User: Which surface does this nanobody cover on its target, a CRM domain-containing protein from the Terrabacteria group?

Target: MLTTKQKCELRSLAQTIKPVFQIGKEGITENMARDILAYLNKNELMKISILQNCSLTKEEATSELEALDITVVQKIGRQLVCYKQSDNAKKPIIFEK

Starting nanobody: QVQLVESGGGVVQPGRSLRLSCAASGFASGLFAMGWYRQAPGKQRELVASIKIVTGDTNYADSVKGRFTISRDNSKNTMYLQMNSLKPEDTAVYYCALGKSFGDGDPAYWGQGTQVTVSS

The two are predicted to dock like this:
């Protein structure tokens, strides 16, 4: 479970990250969910955007991501900052004590 | 709209096996948990087994661990429950379910149910 301090560290790291997935009209499909989990397995942190043609609210998209054991650490406009710890990350995120 | 259709229920003697099937059709965003619930007469419906569609992770009720196995054929969008070493206590209506994580307010979709009766 992430502490408030750890969430702040993740938000700071995410400031320069561009979205790597776009949620469109069909929402989060099985294939997109699979690709999201593969991405987080390597990178741990990402942004995902919700396109205007998507009927999901940020809250609904967050709920669906949380069902995949992904933590949404920030909601900015139509973007979500997402984190999942991975033992297979190329550059693991190390939190301050 | 999502539809779930169960099959494979029946009457069997204790110690025997049954295999339940659940065919899913349709689609809804973010519904990545499937599972089996059961309801015995006079009892509340309880989760028996679940599978996370994307990861394949499974979970079982303590009462069925080691005897029941949940699996999914992604190509047919069909979920199975292999029920071995059946006991009279397993007698119930079994329901296929689809949801996000099977927390409060989940599942979102249910099948009509299939009867399993374990009796000599």
């Amino acid at each position: 479970m992430l502490t408030t301090k750890q969430k702040c560290e993740l938000r700071s790291l995410a400031q320069t990250i561009k979205p790597v997935f776009q949620i469109g009209k069909e929402g989060i499909t099985e294939n997109m969910a699979r690709d999201i989990l593969a991405y987080l397995n390597k990178n741990e942190l990402m942004k995902i955007s919700i396109l205007q043609n998507c009927s999901l609210t940020k809250e609904e998209a967050t709920s669906e991501l949380e069902a995949l054991d992904i933590t949404v650490v920030q909601k900015i406009g139509r973007q979500l900052v997402c984190y999942k710890q991975s033992d297979n990350a190329k550059k693991p995120i190390i939190f301050e004590k | 709209q999502v539809q779930l259709v169960e099959s494979g229920g029946g009457v069997v003697q204790p110690g025997r096996s049954l295999r339940l099937s659940c065919a899913a059709s349709g689609f809804a965003s973010g519904l990545f948990a499937m599972g089996w619930y059961r309801q015995a007469p006079g009892k509340q419906r309880e989760l028996v087994a679940s599978i996370k569609i994307v990861t394949g992770d499974t979970n079982y009720a303590d009462s069925v661990k080691g005897r029941f196995t949940i699996s999914r054929d992604n190509s047919k969008n069909t979920m199975y429950l292999q029920m071995n070493s059946l006991k009279p206590e397993d007698t119930a209506v079994y329901y296929c379910a689809l949801g996000k994580s099977f927390g409060d307010g989940d599942p979102a979709y249910w099948g009509q149910g299939t009867q399993v009766t374990v009796s000599s």

Reply: It covers two helical stretches and the neighboring loops, where the target's nonpolar I28, A33, L37 and L68 lie among the charged E30, R34, E64 and D69. Numbering runs sequentially along each chain, not by an antibody scheme. All structures and binding effects here are computed, not measured.

User: Could S29Y give the binder a tighter hold on the target?

Reply: No, the predicted hold is far looser. In CDR1, S29 hydrogen-bonds to the target's E64 and the backbone of its I28. The mutant cannot be placed reliably, which suggests that tyrosine is too bulky to put its hydroxyl where serine's sits.

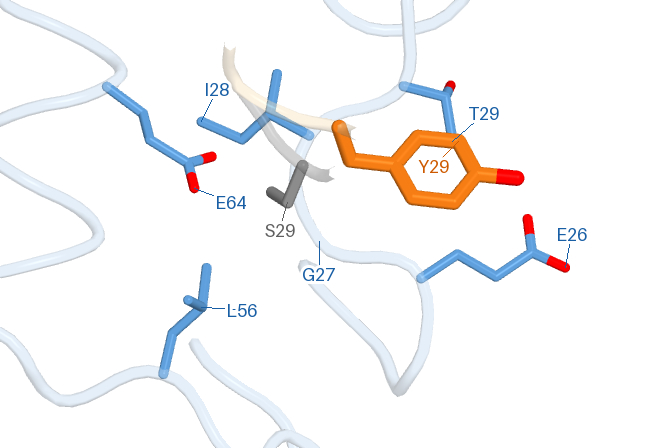
S29Y, with the old side chain in gray, the new one in orange, and target residues including G27, I28, L56 and E64 in blue. Dashes in these pictures mark polar contacts in a single prediction; the text goes by what most predictions agree on, which may be fewer bonds.

User: Does F32H weaken or strengthen the grip?

Reply: It greatly weakens the modelled grip. F32, also in CDR1, rests against the target's I28, T29, A33 and L68. Histidine yields no trustworthy arrangement of the complex; its smaller, polar ring probably suits this mostly nonpolar patch poorly.

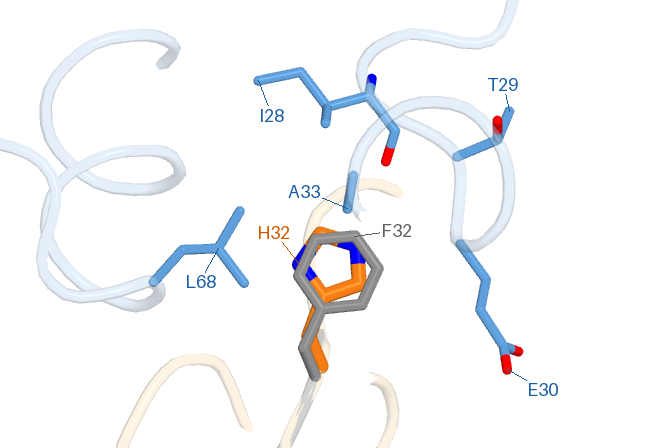
F32H laid onto the earlier design's pose, with target I28, T29, A33 and L68.

User: Can K100Q be regarded as beneficial for engaging the target?

Reply: Yes, it is predicted to be beneficial, and this mutant becomes the parent sequence, the one further swaps build on. In CDR3, K100 hydrogen-bonds to target S63 and lies against E64. Glutamine keeps both contacts, adds a hydrogen bond to the S63 backbone and reaches A67. Meanwhile, binder F32 trades target T29 for E64. An amide, able to both donate and accept hydrogen bonds, may fit this helix better.

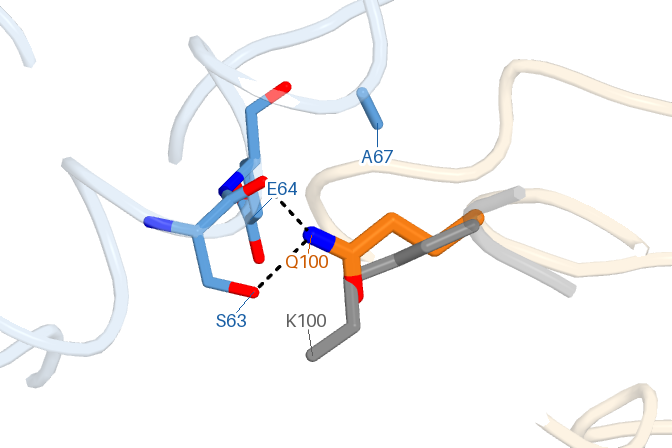
K100Q beside target S63, E64 and A67.

User: Would the F32T mutant bind better or worse than the parent sequence?

Reply: Far worse, by prediction. The phenylalanine now touches target I28, A33, E64 and L68, and with threonine the binder's position becomes uncertain. A short, polar side chain presumably cannot span that patch.

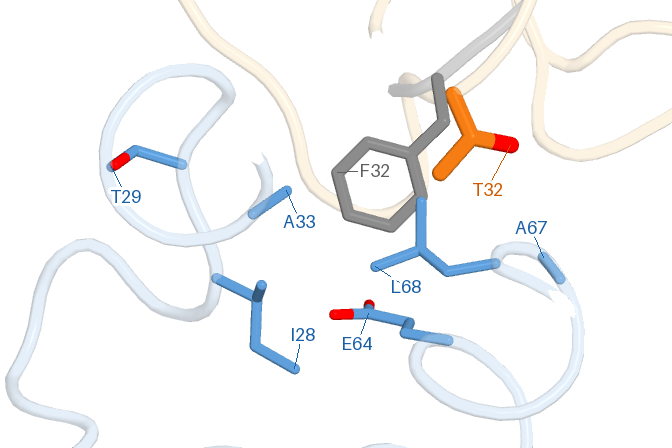
F32T laid onto the earlier design's pose, with target I28, A33, E64 and L68.

User: Does D104Y enhance binding?

Reply: No, it reduces predicted binding. Neither residue at this CDR3 position makes lasting contact with the target. Binder F32 shifts from target E64 back to T29, but the contacts do not clearly explain the loss.

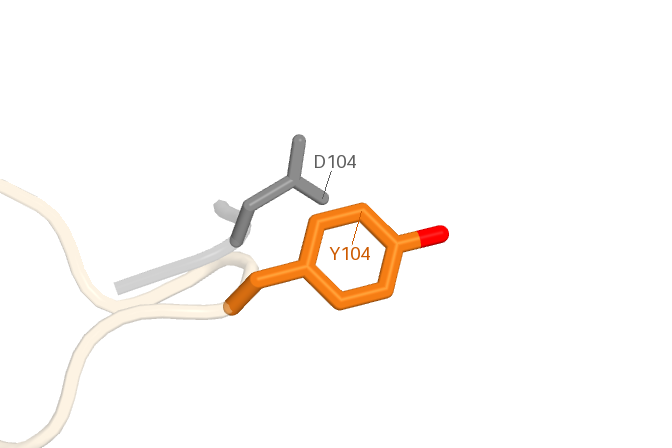
D104Y, with no target residue close enough to be drawn.

User: Does F32L make the association less stable?

Reply: Yes, it is expected to be much less stable. No dependable binding geometry emerges to replace the ring's contacts with target I28, A33, E64 and L68. Leucine is nonpolar too, so hydrophobicity alone seems insufficient here.

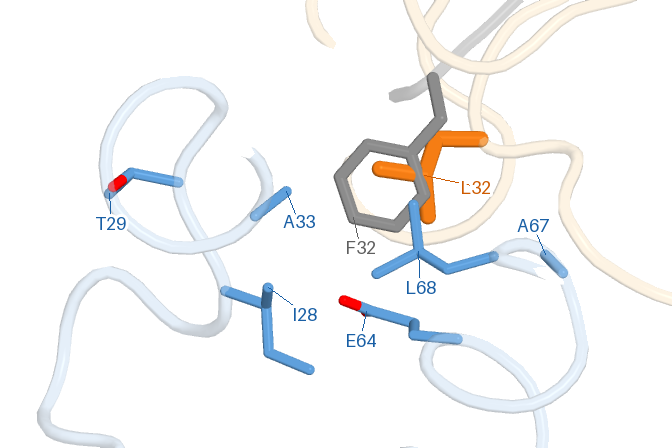
F32L among target I28, A33, E64 and L68.

User: Could I53L tighten the hold?

Reply: Yes, the computed hold is tighter, and I53L joins the parent sequence. In CDR2, isoleucine sits against target E30, whereas leucine only grazes E30 and R34. Binder Q100 also loses its contact with target A67, so the contacts do not account for the gain.

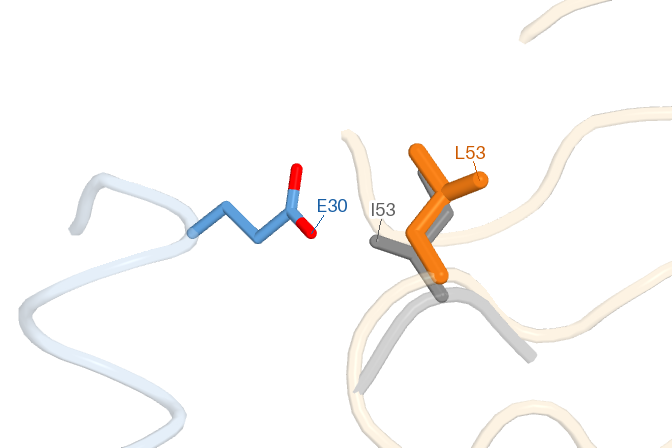
I53L next to target E30.

User: Is the grip weaker or stronger with Q100N?

Reply: Far weaker in the model. Glutamine hydrogen-bonds to target S63 and leans on E64, while asparagine touches only A67. Binder S29 also loses contact with target G27 and L56, and binder F32 with target E64. Asparagine is one carbon shorter and probably lacks the reach that lets both glutamine and lysine bond to S63.

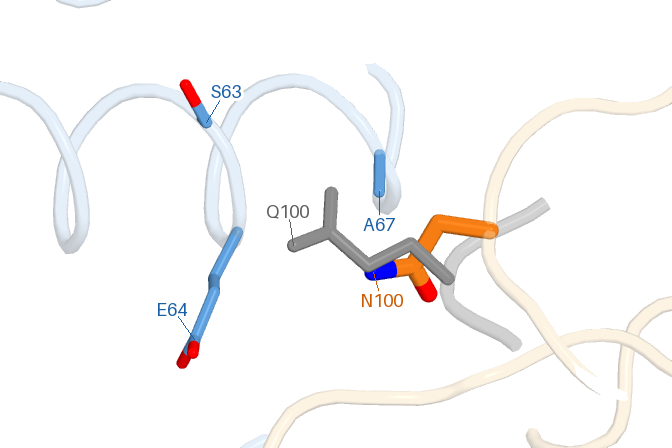
Q100N beside target S63, E64 and A67.

User: Is T55Q beneficial for engaging the target?

Reply: Yes, the prediction shows a benefit, and T55Q is carried into the parent sequence. Threonine at this CDR2 position has no persistent target contact, but glutamine reaches target L37, and the binder's neighboring V54 gains contact with target L68. The longer side chain plausibly extends coverage of the nonpolar surface.

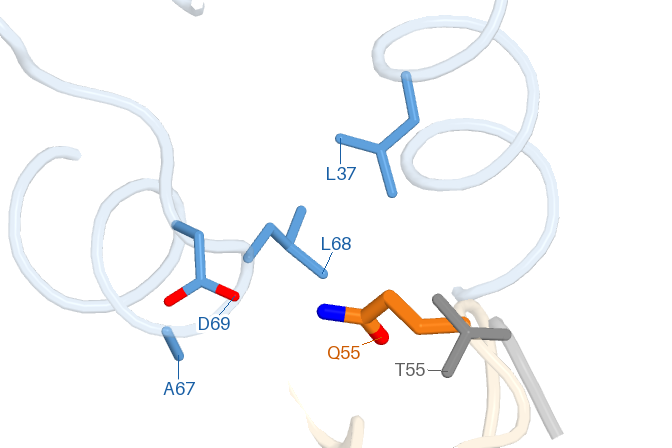
T55Q with target L37, A67, L68 and D69.

User: Would the G30S mutant bind better or worse than the parent sequence?

Reply: It is predicted to bind far worse. G30 in CDR1 forms a backbone-to-backbone hydrogen bond with target I28, and the mutant has no clear docking position. That close approach may leave no room for a side chain, or may need a backbone shape that favors glycine.

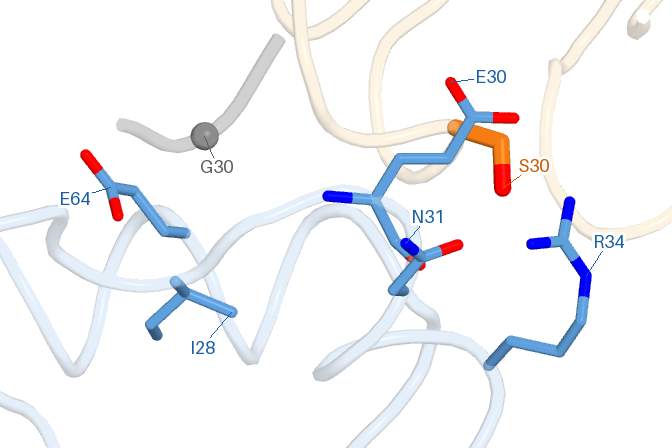
G30S laid onto the earlier design's pose, with target I28, E30, N31, R34 and E64.

User: Does Q55F enhance binding?

Reply: No, computed binding falls. Phenylalanine keeps glutamine's contact with target L37 and adds L68, but the salt bridge from binder K52 to target D69 disappears, as does the contact of binder V54 with target A33. The ring seems to cost its neighbors more than it contributes.

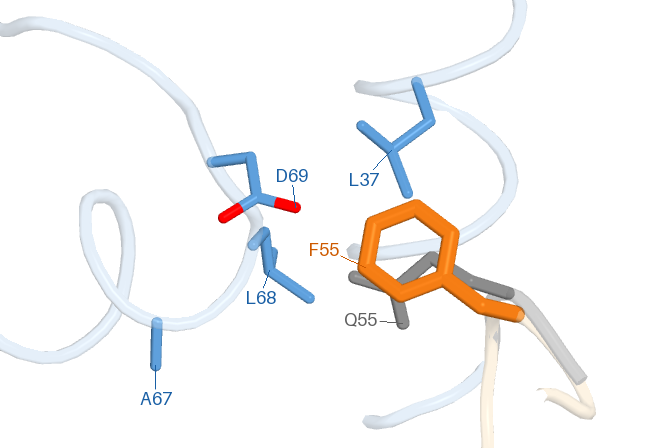
Q55F with target L37, A67, L68 and D69.

User: Does S29V make the association less stable?

Reply: Yes, modelled stability drops sharply. In the parent sequence, serine nestles against target G27 and L56 while hydrogen-bonding to E64 and the I28 backbone. With valine, the complex has no reliable arrangement. Valine is branched and lacks a hydroxyl; taken with tyrosine, it suggests that the site needs both small size and hydrogen bonding.

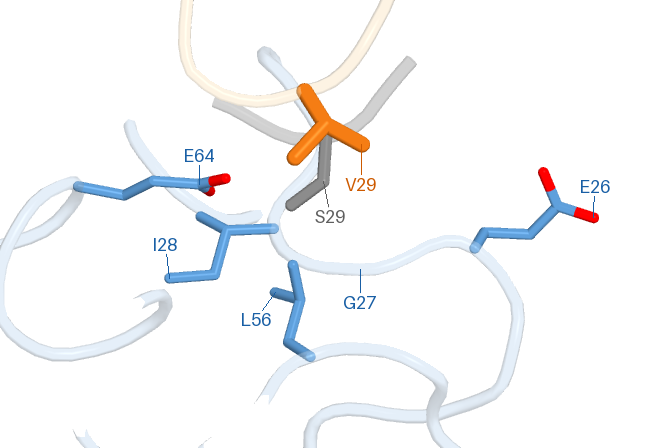
S29V among target G27, I28, L56 and E64.

User: Could G30Y give the binder a tighter hold?

Reply: No, a far looser hold is expected. Glycine's backbone bonds to that of target I28, whereas the mutant's placement is too uncertain to assign contacts. As with serine, a side chain probably disrupts the close fit of the loop.

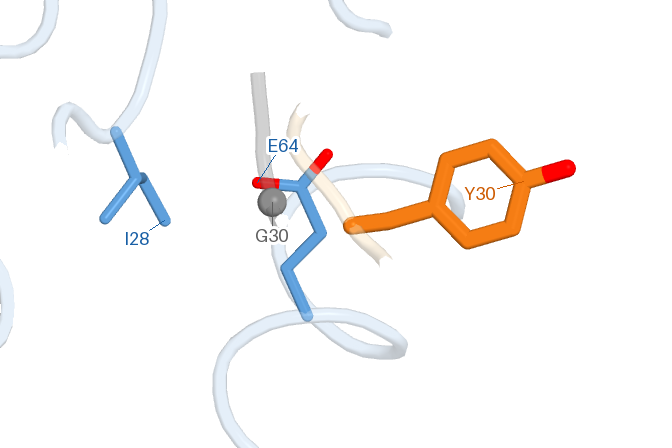
G30Y near target I28 and E64.

User: Does D104K weaken or strengthen the grip?

Reply: Neither: the predicted grip is essentially unchanged, and the parent sequence keeps D104. Both aspartate and lysine lack a consistent target contact. Charge here appears to matter little, so losing the negative charge is unlikely to explain the tyrosine result.

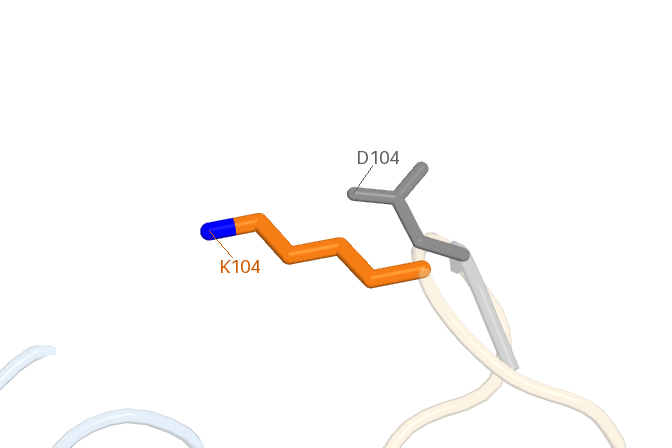
D104K, with no target residue near enough to be shown.

User: Can Q55Y be regarded as beneficial?

Reply: No, it is predicted to be detrimental. Tyrosine touches target L37 as glutamine does, but binder K52 loses its salt bridge to target D69, and binder V54 loses target L68. Both aromatic swaps break that bridge, which points to a bulky ring unsettling this part of CDR2.

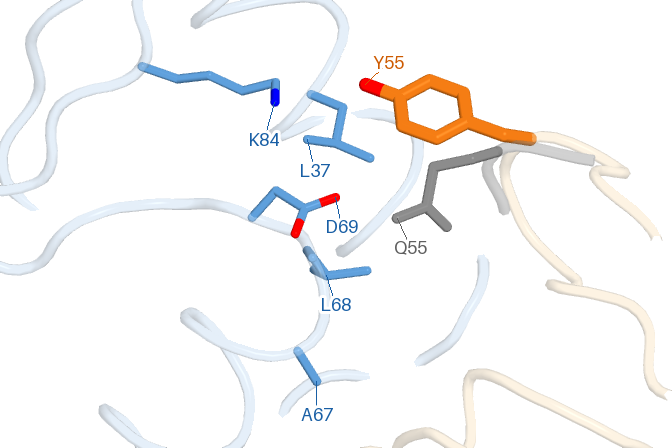
Q55Y with target L37, L68, D69 and K84.

User: Would the F32M mutant bind better or worse than the parent sequence?

Reply: Its computed binding is far worse. Phenylalanine spans target I28, A33, E64 and L68, while methionine leaves the binding mode unresolved. A flexible nonpolar chain apparently cannot stand in for the broad, flat ring.

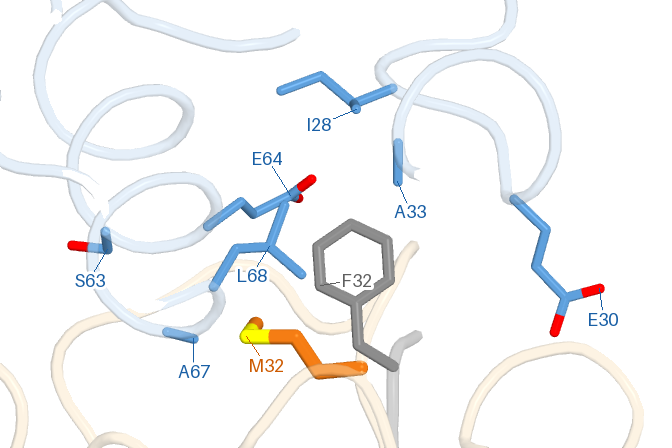
F32M among target I28, A33, E64 and L68.

User: Which sequence ranks highest overall?

Reply: The K100Q/I53L/T55Q mutant, which is predicted to bind far better than the starting nanobody. Confidence in its modelled interface is moderate.

Its sequence: QVQLVESGGGVVQPGRSLRLSCAASGFASGLFAMGWYRQAPGKQRELVASIKLVQGDTNYADSVKGRFTISRDNSKNTMYLQMNSLKPEDTAVYYCALGQSFGDGDPAYWGQGTQVTVSS

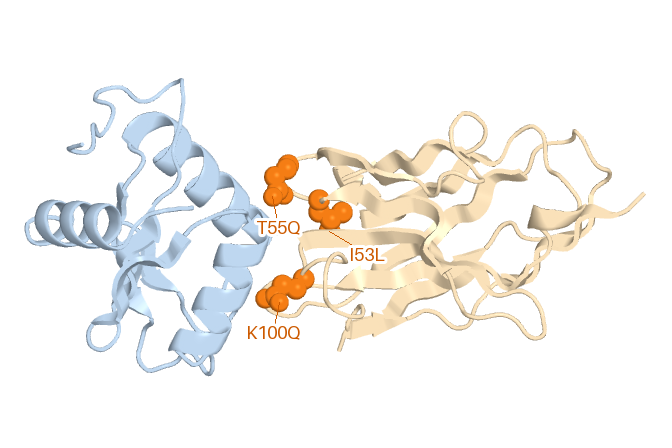
The whole final complex, with the target in pale blue, the binder in pale orange and the side chains changed by K100Q/I53L/T55Q as orange spheres.

User: What does this target want from a binder?

Reply: The predictions favor a closely fitted CDR1: a small hydrogen-bonding serine at 29, glycine at 30 against the backbone of target I28, and phenylalanine at 32 over target I28, A33 and L68. Every swap tried at these positions is heavily penalized, even leucine or methionine at 32.

In CDR2, they favor leucine over isoleucine at 53, for unclear reasons, and glutamine at 55 to reach target L37. That leaves binder V54 on the nonpolar patch and binder K52 paired with target D69. In CDR3, position 100 does best with glutamine, a neutral side chain long enough to hydrogen-bond to target S63. Binder F27 also lies against target E26 and T29, and framework R72 forms a salt bridge with target E30, though no swap tests F27, K52, V54 or R72.

The predictions argue against larger side chains at binder positions 29 and 30, replacing the phenyl ring at 32, shortening 100, aromatic rings at 55 and tyrosine at 104.